Substitutions in a nanobody against a DUF559 domain-containing protein

The target, a DUF559 domain-containing protein: MQRQWTRARQLRNASTDAERRLWYFLRRRQLAGHRFRRQYPLAGYIVDFICVPARLVIELDGGQHLDAIEYDERRSAALQREGYRVLRFWNDDVLLRTDDVMREIFRVLEEKSEA

The starting nanobody, numbered sequentially along its chain: QVQLVESGGGLVQAGGSLRLSCAVSGRSLSFFYTGWFRQAPGKEREFVATITSRSGSTLYADSVKGRFTISRDTAKNMVFLQMNSLKIEDTALYYCAVNIAKIEDGLGSESGYSYWGQGTQVTVSS

Structure prediction before any mutation:
């Protein structure tokens, strides 16, 4: 179906756009001096963004993994065994509500383990 | 700022039904999960049910499967817990909670949820 192929290309482009937008705000220690890296290998996966000193992984979701609760649990468990917390955001939130995404990332970065 | 308000609790006889509601306001990011937890006196807070925000997939604690049904009304930012065939051991303070950004901890863990309501009491009598 011609429309199906066009829609798939649109979804890929929106995911790429969301990744670029978030990176623009994370790069060069812009968020309170924290250093992020992109497309980082960890625990057998490639994670979208990572801050190694804070043990924080950030993943963007375009809705392609709609029904995969068990897959998400396995991925999260693997990353947690390496000592990482995982945040995920919808691509449209990154694109349309970027300030709120950044506030949530900052909130998590400021959490202390000894609470 | 996200705020959650539970309602619909009360006193009900064993075998009866109640429907809890959770009104969510102030949100700016899409939720990944909305869940219900409960805490009986002297016990740890325990998972009851959760629903994913976009696919509508559900997960239930074994103790409530077949008796409780979680549902949502996305237009009104509300989540419901229909509780049927209530038992005395269902007596607890019931909390709703939301996950805005998916956290590494599992769906049945309190630490997987960022914002919590104050709770609504459910008391099941014989």
């Amino acid at each position: 179906m011609q429309r199906q192929w066009t829609r798939a290309r649109q979804l890929r482009n929106a995911s790429t756009d969301a990744e670029r937008r978030l990176w623009y705000f994370l790069r060069r220690r812009q968020l309170a001096g924290h250093r992020f890296r992109r497309q980082y290998p960890l625990a057998g996966y490639i994670v979208d963004f990572i801050c190694v000193p804070a043990r924080l992984v950030i993943e963007l979701d375009g809705g392609q993994h709609l029904d995969a609760i068990e897959y998400d649990e396995r991925r999260s468990a693997a990353l947690q065994r390496e000592g990482y917390r995982v945040l995920r955001f919808w691509n449209d939130d990154v694109l349309l509500r970027t300030d709120d995404v950044m506030r949530e990332i900052f909130r998590v970065l400021e959490e202390k383990s000894e609470a | 700022q996200v705020q959650l308000v539970e309602s619909g609790g009360g006193l009900v006889q064993a075998g009866g039904s109640l429907r809890l509601s959770c009104a969510v306001s102030g949100r700016s990011l899409s939720f990944f999960y909305t869940g219900w937890f409960r805490q009986a006196p002297g016990k740890e807070r325990e998972f009851v049910a959760t629903i994913t925000s976009r696919s509508g997939s559900t997960l239930y604690a074994d103790s409530v499967k077949g008796r409780f049904t979680i549902s949502r009304d996305t237009a009104k930012n509300m989540v419901f817990l229909q509780m049927n065939s209530l038992k005395i051991e269902d007596t607890a303070l019931y909390y709703c909670a939301v996950n805005i950004a998916k956290i590494e901890d599992g769906l049945g863990s309190e630490s997987g949820y960022s914002y919590w309501g104050q709770g609504t009491q459910v008391t099941v009598s014989s």

Nothing was measured in the laboratory; every structure and every effect on binding was computed.

Predicted binding deteriorated after three substitutions in the starting nanobody: S to K at position 30 in CDR1, and A to R at 101 and K to R at 102 in CDR3. Binder S30 had hydrogen-bonded to target D93, A101 had rested on target F89, and K102 had paired its backbone with the target strand at L87 and R88. The variant could not be placed reliably, perhaps because these sites had little room for larger, charged groups. The starting design remained the template, the running best on which each variant was built.

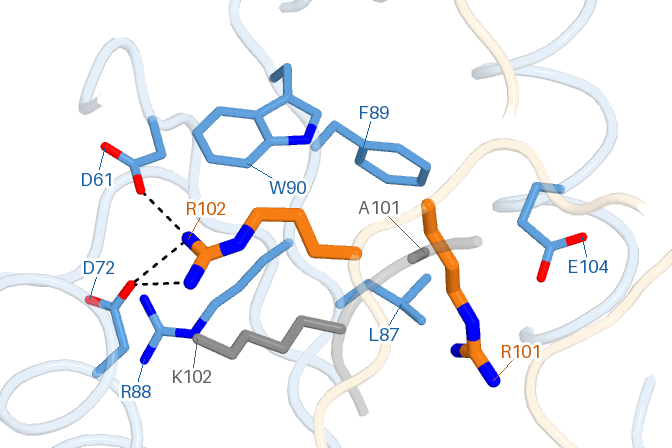
K to R at 102 and A to R at 101 near target L87, R88 and F89, with old side chains gray, new ones orange and target residues blue. Each close-up shows one of several predicted models, with close polar atoms joined by dashes; the description keeps to bonds found in a majority of the models.

The variant with A to S at position 101 and E to F at 104 showed reduced binding in the model and was set aside. Binder E104 had lain against target S76 and V86, sharing backbone hydrogen bonds with the latter. With no dependable pose, the cause stayed open: the ring may have been too bulky, or serine too polar beside target F89.

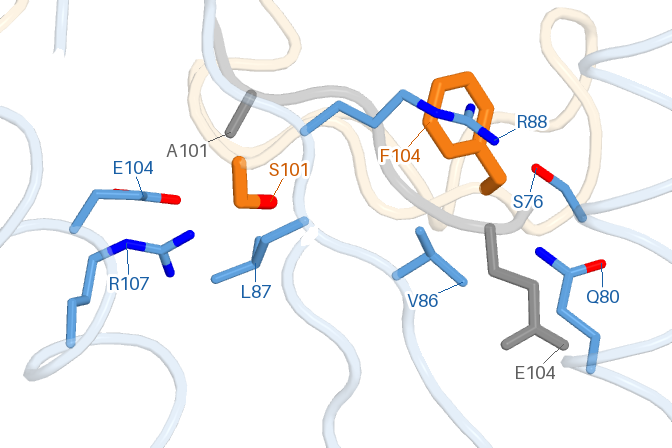
E to F at 104 and A to S at 101, with target S76, V86 and L87.

Following I to L at position 103 and E to V at 104, the complex showed improved predicted binding. Binder L103 still touched target L87, though without isoleucine's backbone bond to V86. Binder V104 kept glutamate's contacts, and S111 gained a backbone bond to target R107. Valine favors extended backbones and plausibly suited this hydrophobic strand better than a charge did. This variant became the template.

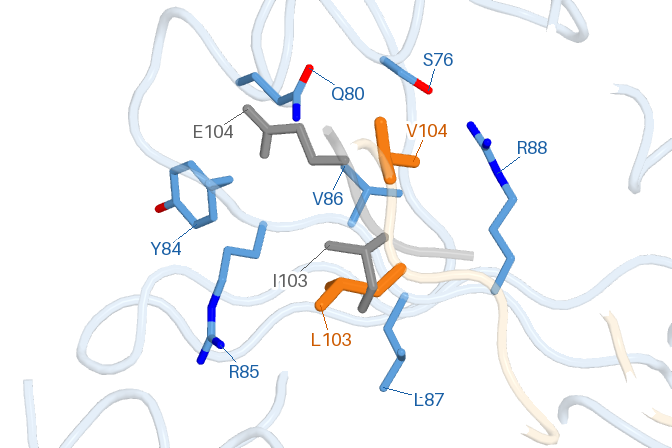
E to V at 104 and I to L at 103 beside target S76, V86 and L87.

With S to L at position 28 and S to D at 114, binding was expected to be comparable. Binder residue 28 only grazed target R97 in either form. Binder D114 traded a hydrogen bond to target E104 for a salt bridge with target R107, but also brought its negative charge near that glutamate, so attraction and repulsion may have cancelled. The pose shifted, and the template was retained.

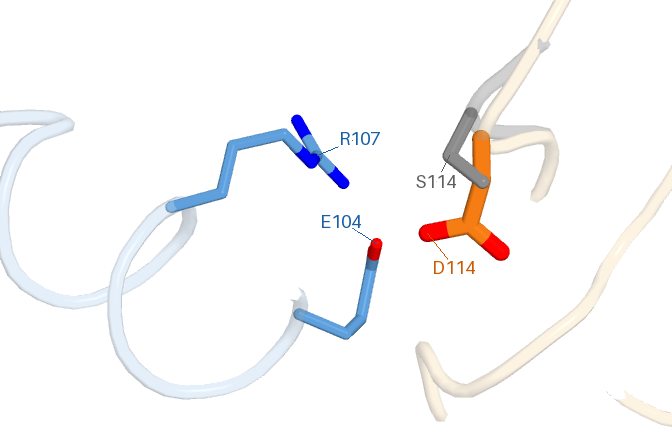
S to D at 114 near target E104 and R107, with the old binder laid onto the new pose.

Modelled binding deteriorated sharply after F to L at position 32 and I to N at 100, and the pair was dropped. Binder F32 had spanned target L66, D67 and R88 to W90, while I100 had packed against target F89, D100 and E104. No credible pose remained. Asparagine would be a poor replacement for a hydrophobic side chain against F89, though the two effects were not separated.

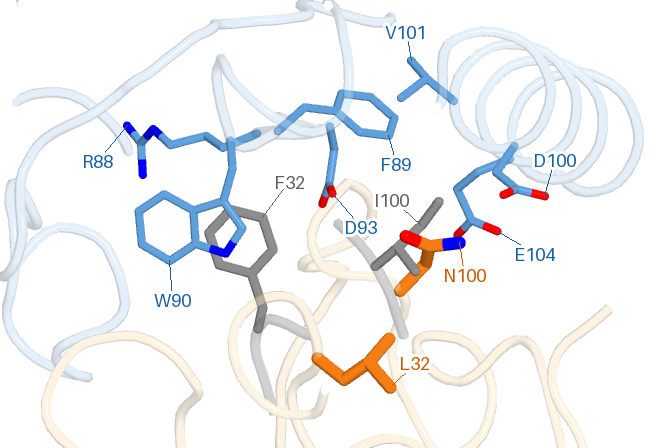
I to N at 100 and F to L at 32 near target F89, W90 and D100, with the variant laid onto the earlier pose.

The variant with L to F at position 29, K to Q at 102 and V to A at 104 showed reduced predicted binding. Binder F29 added a contact with target D93. However, Q102 exchanged lysine's hydrogen bonds to the backbone of target L66 and A68 for one to R88, and A104 no longer reached target S76. These losses may have outweighed the gains, and the template stayed.

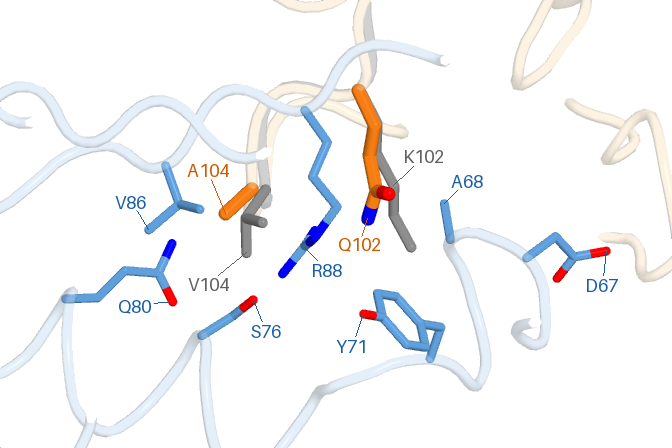
K to Q at 102 and V to A at 104, with target A68, S76, V86 and R88.

Following S to G at position 53 in CDR2, K to R at 102 and Y to V at 115, modelled binding was impaired. Binder G53 gained a backbone bond to target D67, and V115 lost a marginal contact. Binder R102 formed a salt bridge with target D61 but gave up lysine's bonds to L66 and A68, and the pose moved. Preserving the charge apparently did not preserve the fit. None of the three was kept.

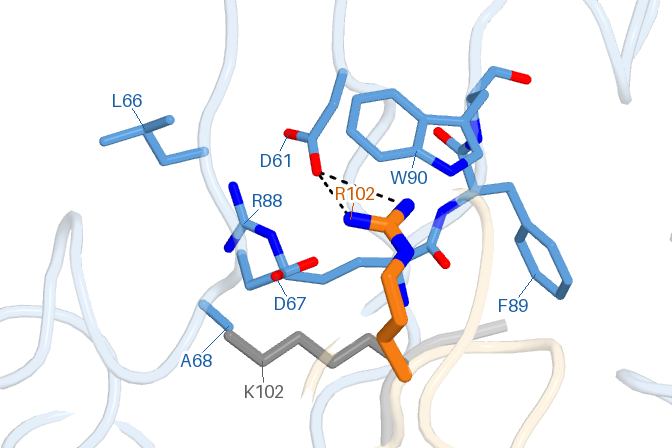
K to R at 102 among target D61, L66, A68 and R88.

With S to R at position 30 and D to E at 105, binding was expected to be much poorer. In the template, binder S30 sat against target W90 and D105 hydrogen-bonded to target Q80. Both side chains grew longer, which may have crowded the interface, but no reliable pose was available to show it. The template was unchanged.

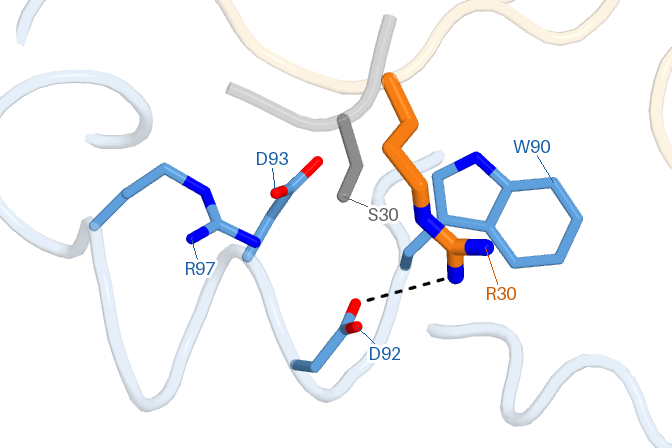
S to R at 30 near target W90, D92 and D93.

Predicted binding deteriorated greatly after S to T at position 30, A to R at 101 and S to N at 111, all of which were discarded. The variant's placement was again uncertain. Binder S111 had contacted target R107 through its backbone, and A101 had been tucked against target L87 and F89. An arginine seemed particularly hard to accommodate on that hydrophobic pair.

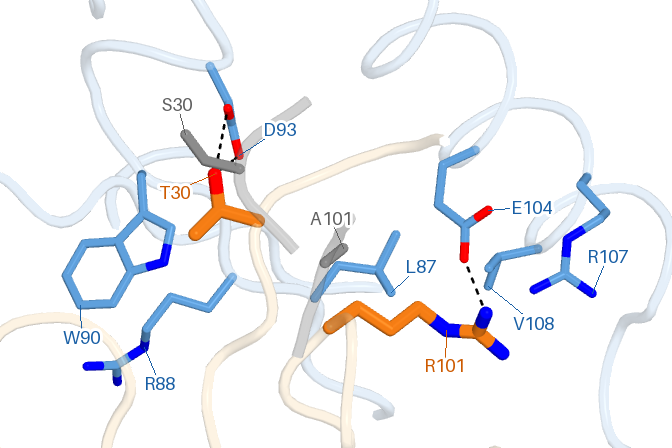
A to R at 101 and S to T at 30, with target L87, W90 and D93.

The variant with D to G at position 105 and G to K at 106 showed improved binding in the model and became the template. Binder G105 lost aspartate's hydrogen bond to target Q80, and K106 made no lasting contact, so the contacts did not explain the gain. A change in CDR3 flexibility or net charge may have contributed.

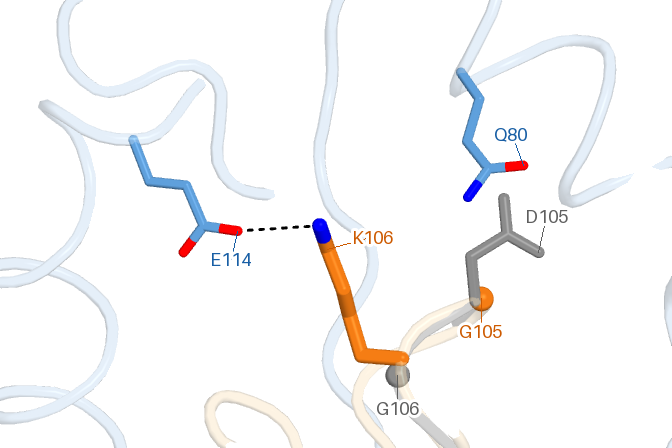
D to G at 105 and G to K at 106, with target Q80 and E114.

Following R to Y at position 27 and S to P at 55, predicted binding was severely impaired. Binder R27 had formed salt bridges with target D99 and D100, and S55 had bonded to target D67 through both backbone and side chain. Neither replacement held a contact, the pose shifted, and binder residues 52 to 54 also lost contacts with D67. Proline lacks both a hydroxyl and a backbone NH, so it may have disrupted this CDR2 network. The template stood.

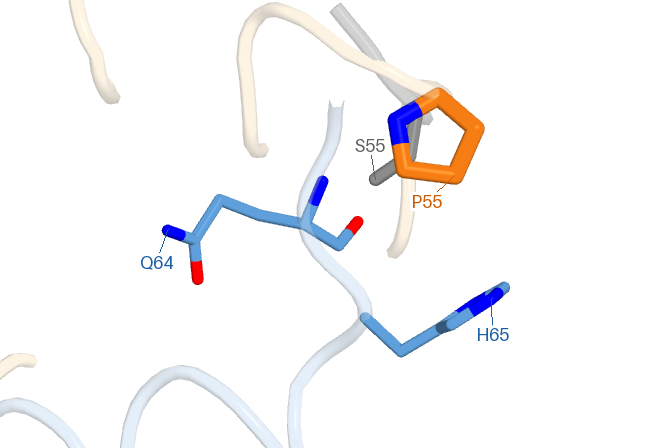
S to P at 55 near target Q64 and H65, with the old binder laid onto the new pose.

With L to V at position 107 and S to R at 114, binding was expected to be poorer. Binder V107 stayed on target I69 and added a backbone bond to E73. Binder R114 mirrored the earlier aspartate, pairing with target E104 while approaching the like charge of target R107. CDR2 also lost contacts with target D67 and A68, which may have tipped the balance. Neither substitution was carried forward.

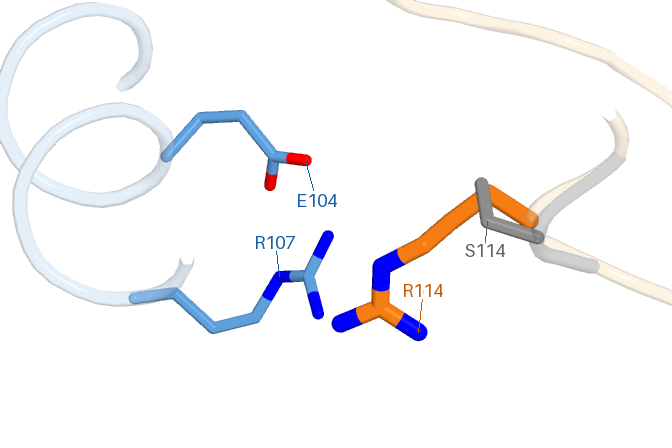
S to R at 114 near target E104 and R107, with the old binder laid onto the new pose.

Computed binding deteriorated markedly after K to V at position 102, V to G at 104 and S to D at 111. Binder V102 lost the hydrogen bonds to target A68 and R88, G104 lost both packing and backbone pairing with target V86, and D111 let go of target R107. The pose shifted, probably because CDR3 no longer gripped the target strand. The template was kept.

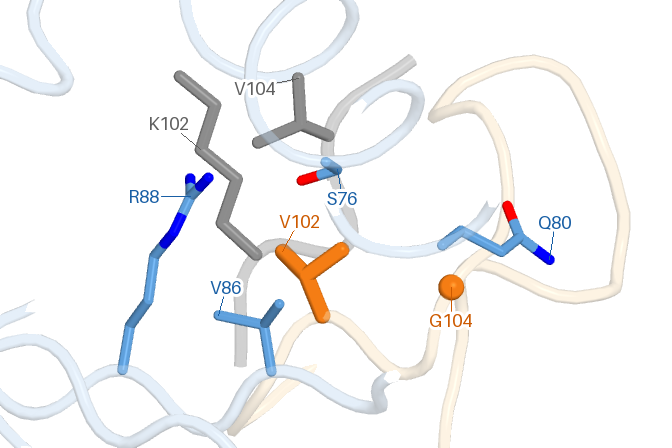
K to V at 102 and V to G at 104 near target V86 and R88, with the old binder laid onto the new pose.

The variant with R to Y at position 27, F to L at 32 and S to E at 111 showed improved predicted binding and became the template. Binder Y27 replaced its salt bridges with packing on target R97 and D100 and a hydrogen bond to R97. Binder E111 gained a salt bridge with target R85. Although L32 made no stable contact, binder T52 now reached target I69 and S53 bonded to target W90. Since Y27 and L32 were tolerated here, their earlier partners, P55 and N100, became the likelier causes of those losses.

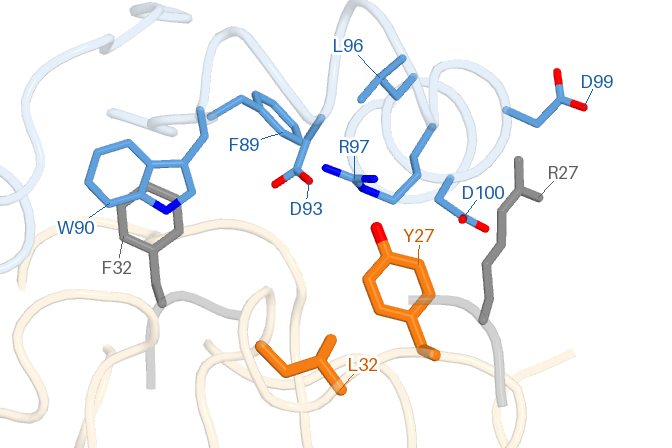
R to Y at 27 and F to L at 32, with target F89, W90, R97 and D100.

Following Y to F at position 27, F to Y at 31 and G to D at 112, modelled binding was heavily impaired, and no trustworthy pose emerged. Binder Y27 and F31 had both leaned on target R97, and G112 had only brushed target R107. The missing hydroxyl at 27, the added one at 31 or the loss of a flexible glycine could each have mattered. All three were dropped.

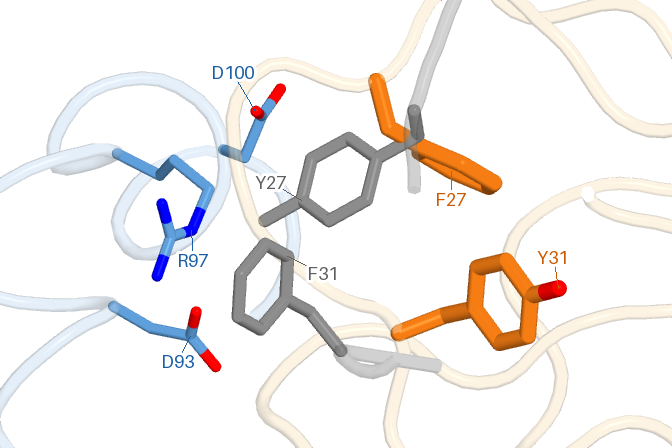
Y to F at 27 and F to Y at 31 near target D93, R97 and D100, with the variant laid onto the earlier pose.

With Y to R at position 27, S to G at 53 and L to I at 103, binding was expected to be far poorer. Binder R27 formed salt bridges with target D93 and D100, albeit near the positive R97, and I103 still touched target L87. However, G53 lost serine's bonds to target D67 and W90, and binder E111 lost target R85 and R107. Loosening in both CDR2 and CDR3 was a plausible cause, and the template remained.

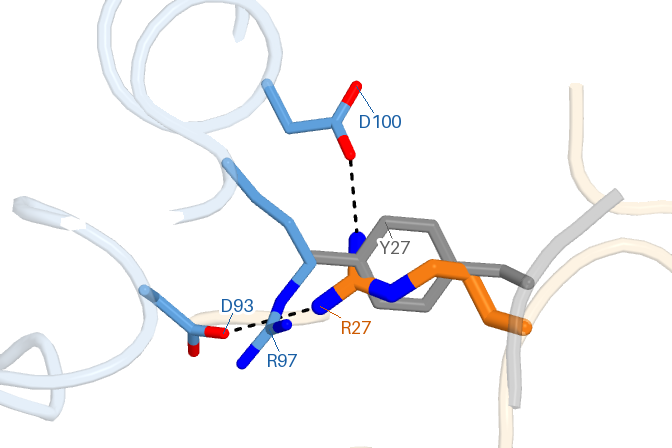
Y to R at 27 among target D93, R97 and D100.

Predicted binding deteriorated after T to N at position 52, N to G at 99 and K to E at 102, and the variant was left behind. Binder E102 kept its backbone pairing with target R88 and added a salt bridge to it. This apparently did not compensate for N52 losing target D67 and I69, G99 losing a hydrogen bond to target E104, and binder Y33 and S53 also releasing D67.

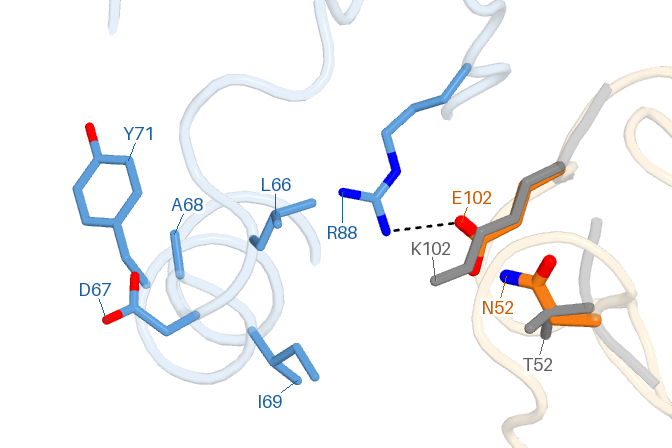
K to E at 102 and T to N at 52, with target D67, I69 and R88.

The variant with Y to R at position 27 and F to T at 31 showed improved binding in the model and was kept. Binder R27 again bridged target D93 and D100, while T31 only skimmed D93 and R97. Removing the ring may have helped the arginine settle there. Its success in this setting suggested that G53 or I103 had caused the earlier large loss.

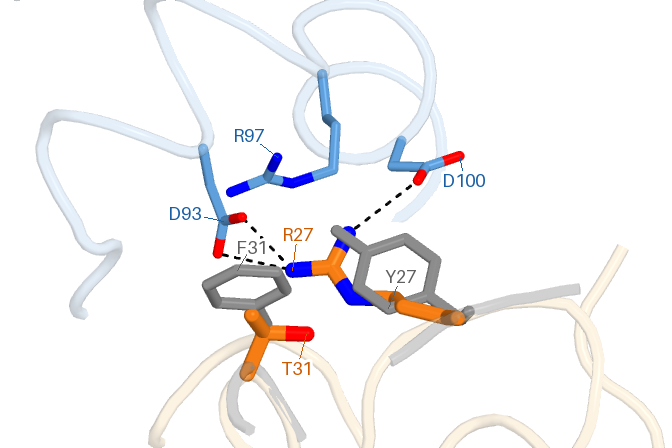
Y to R at 27 and F to T at 31, with target D93, R97 and D100.

This variant was the best overall, with a confidently modelled interface and far better predicted binding than the start. It carried T31, L32, L103, V104, G105, K106 and E111, with the original R27 restored.

Its sequence: QVQLVESGGGLVQAGGSLRLSCAVSGRSLSTLYTGWFRQAPGKEREFVATITSRSGSTLYADSVKGRFTISRDTAKNMVFLQMNSLKIEDTALYYCAVNIAKLVGKLGSEEGYSYWGQGTQVTVSS

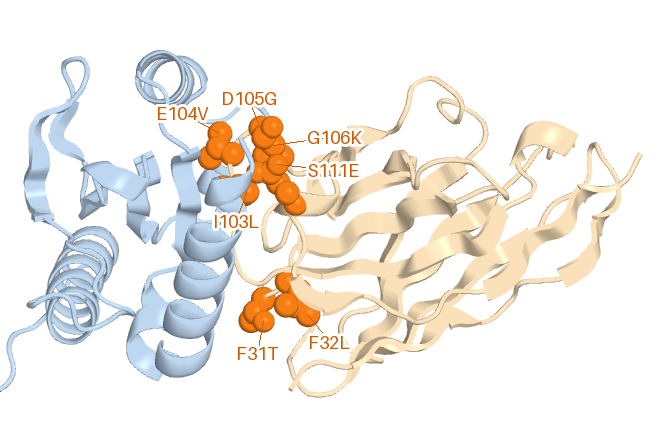
The final complex, with the target pale blue, the binder pale orange and side chains that differ from the start as orange spheres.

Although no substitution was tested alone, the predictions favored a CDR3 that paired its backbone with target V86 and R88 and covered L87 and F89. On the binder, this meant hydrophobic I100 and L103, a small A101, lysine at 102 and a medium-sized valine at 104. In CDR2, they favored T52 against target D67 and I69, serines at 53 and 55 bonding to D67, and R54 against W90 and D92. Binder position 27 accepted arginine facing the target's aspartates or tyrosine facing R97, depending on the accompanying substitutions, and aromatic rings at 31 and 32 were dispensable.

The predictions argued against larger residues at binder position 30, polar or charged ones at 100 and 101, replacing K102, a ring or a very small residue at 104, glycine at 53 and proline at 55. A new salt bridge was no assurance of better modelled binding, especially beside a like charge or when existing hydrogen bonds were lost.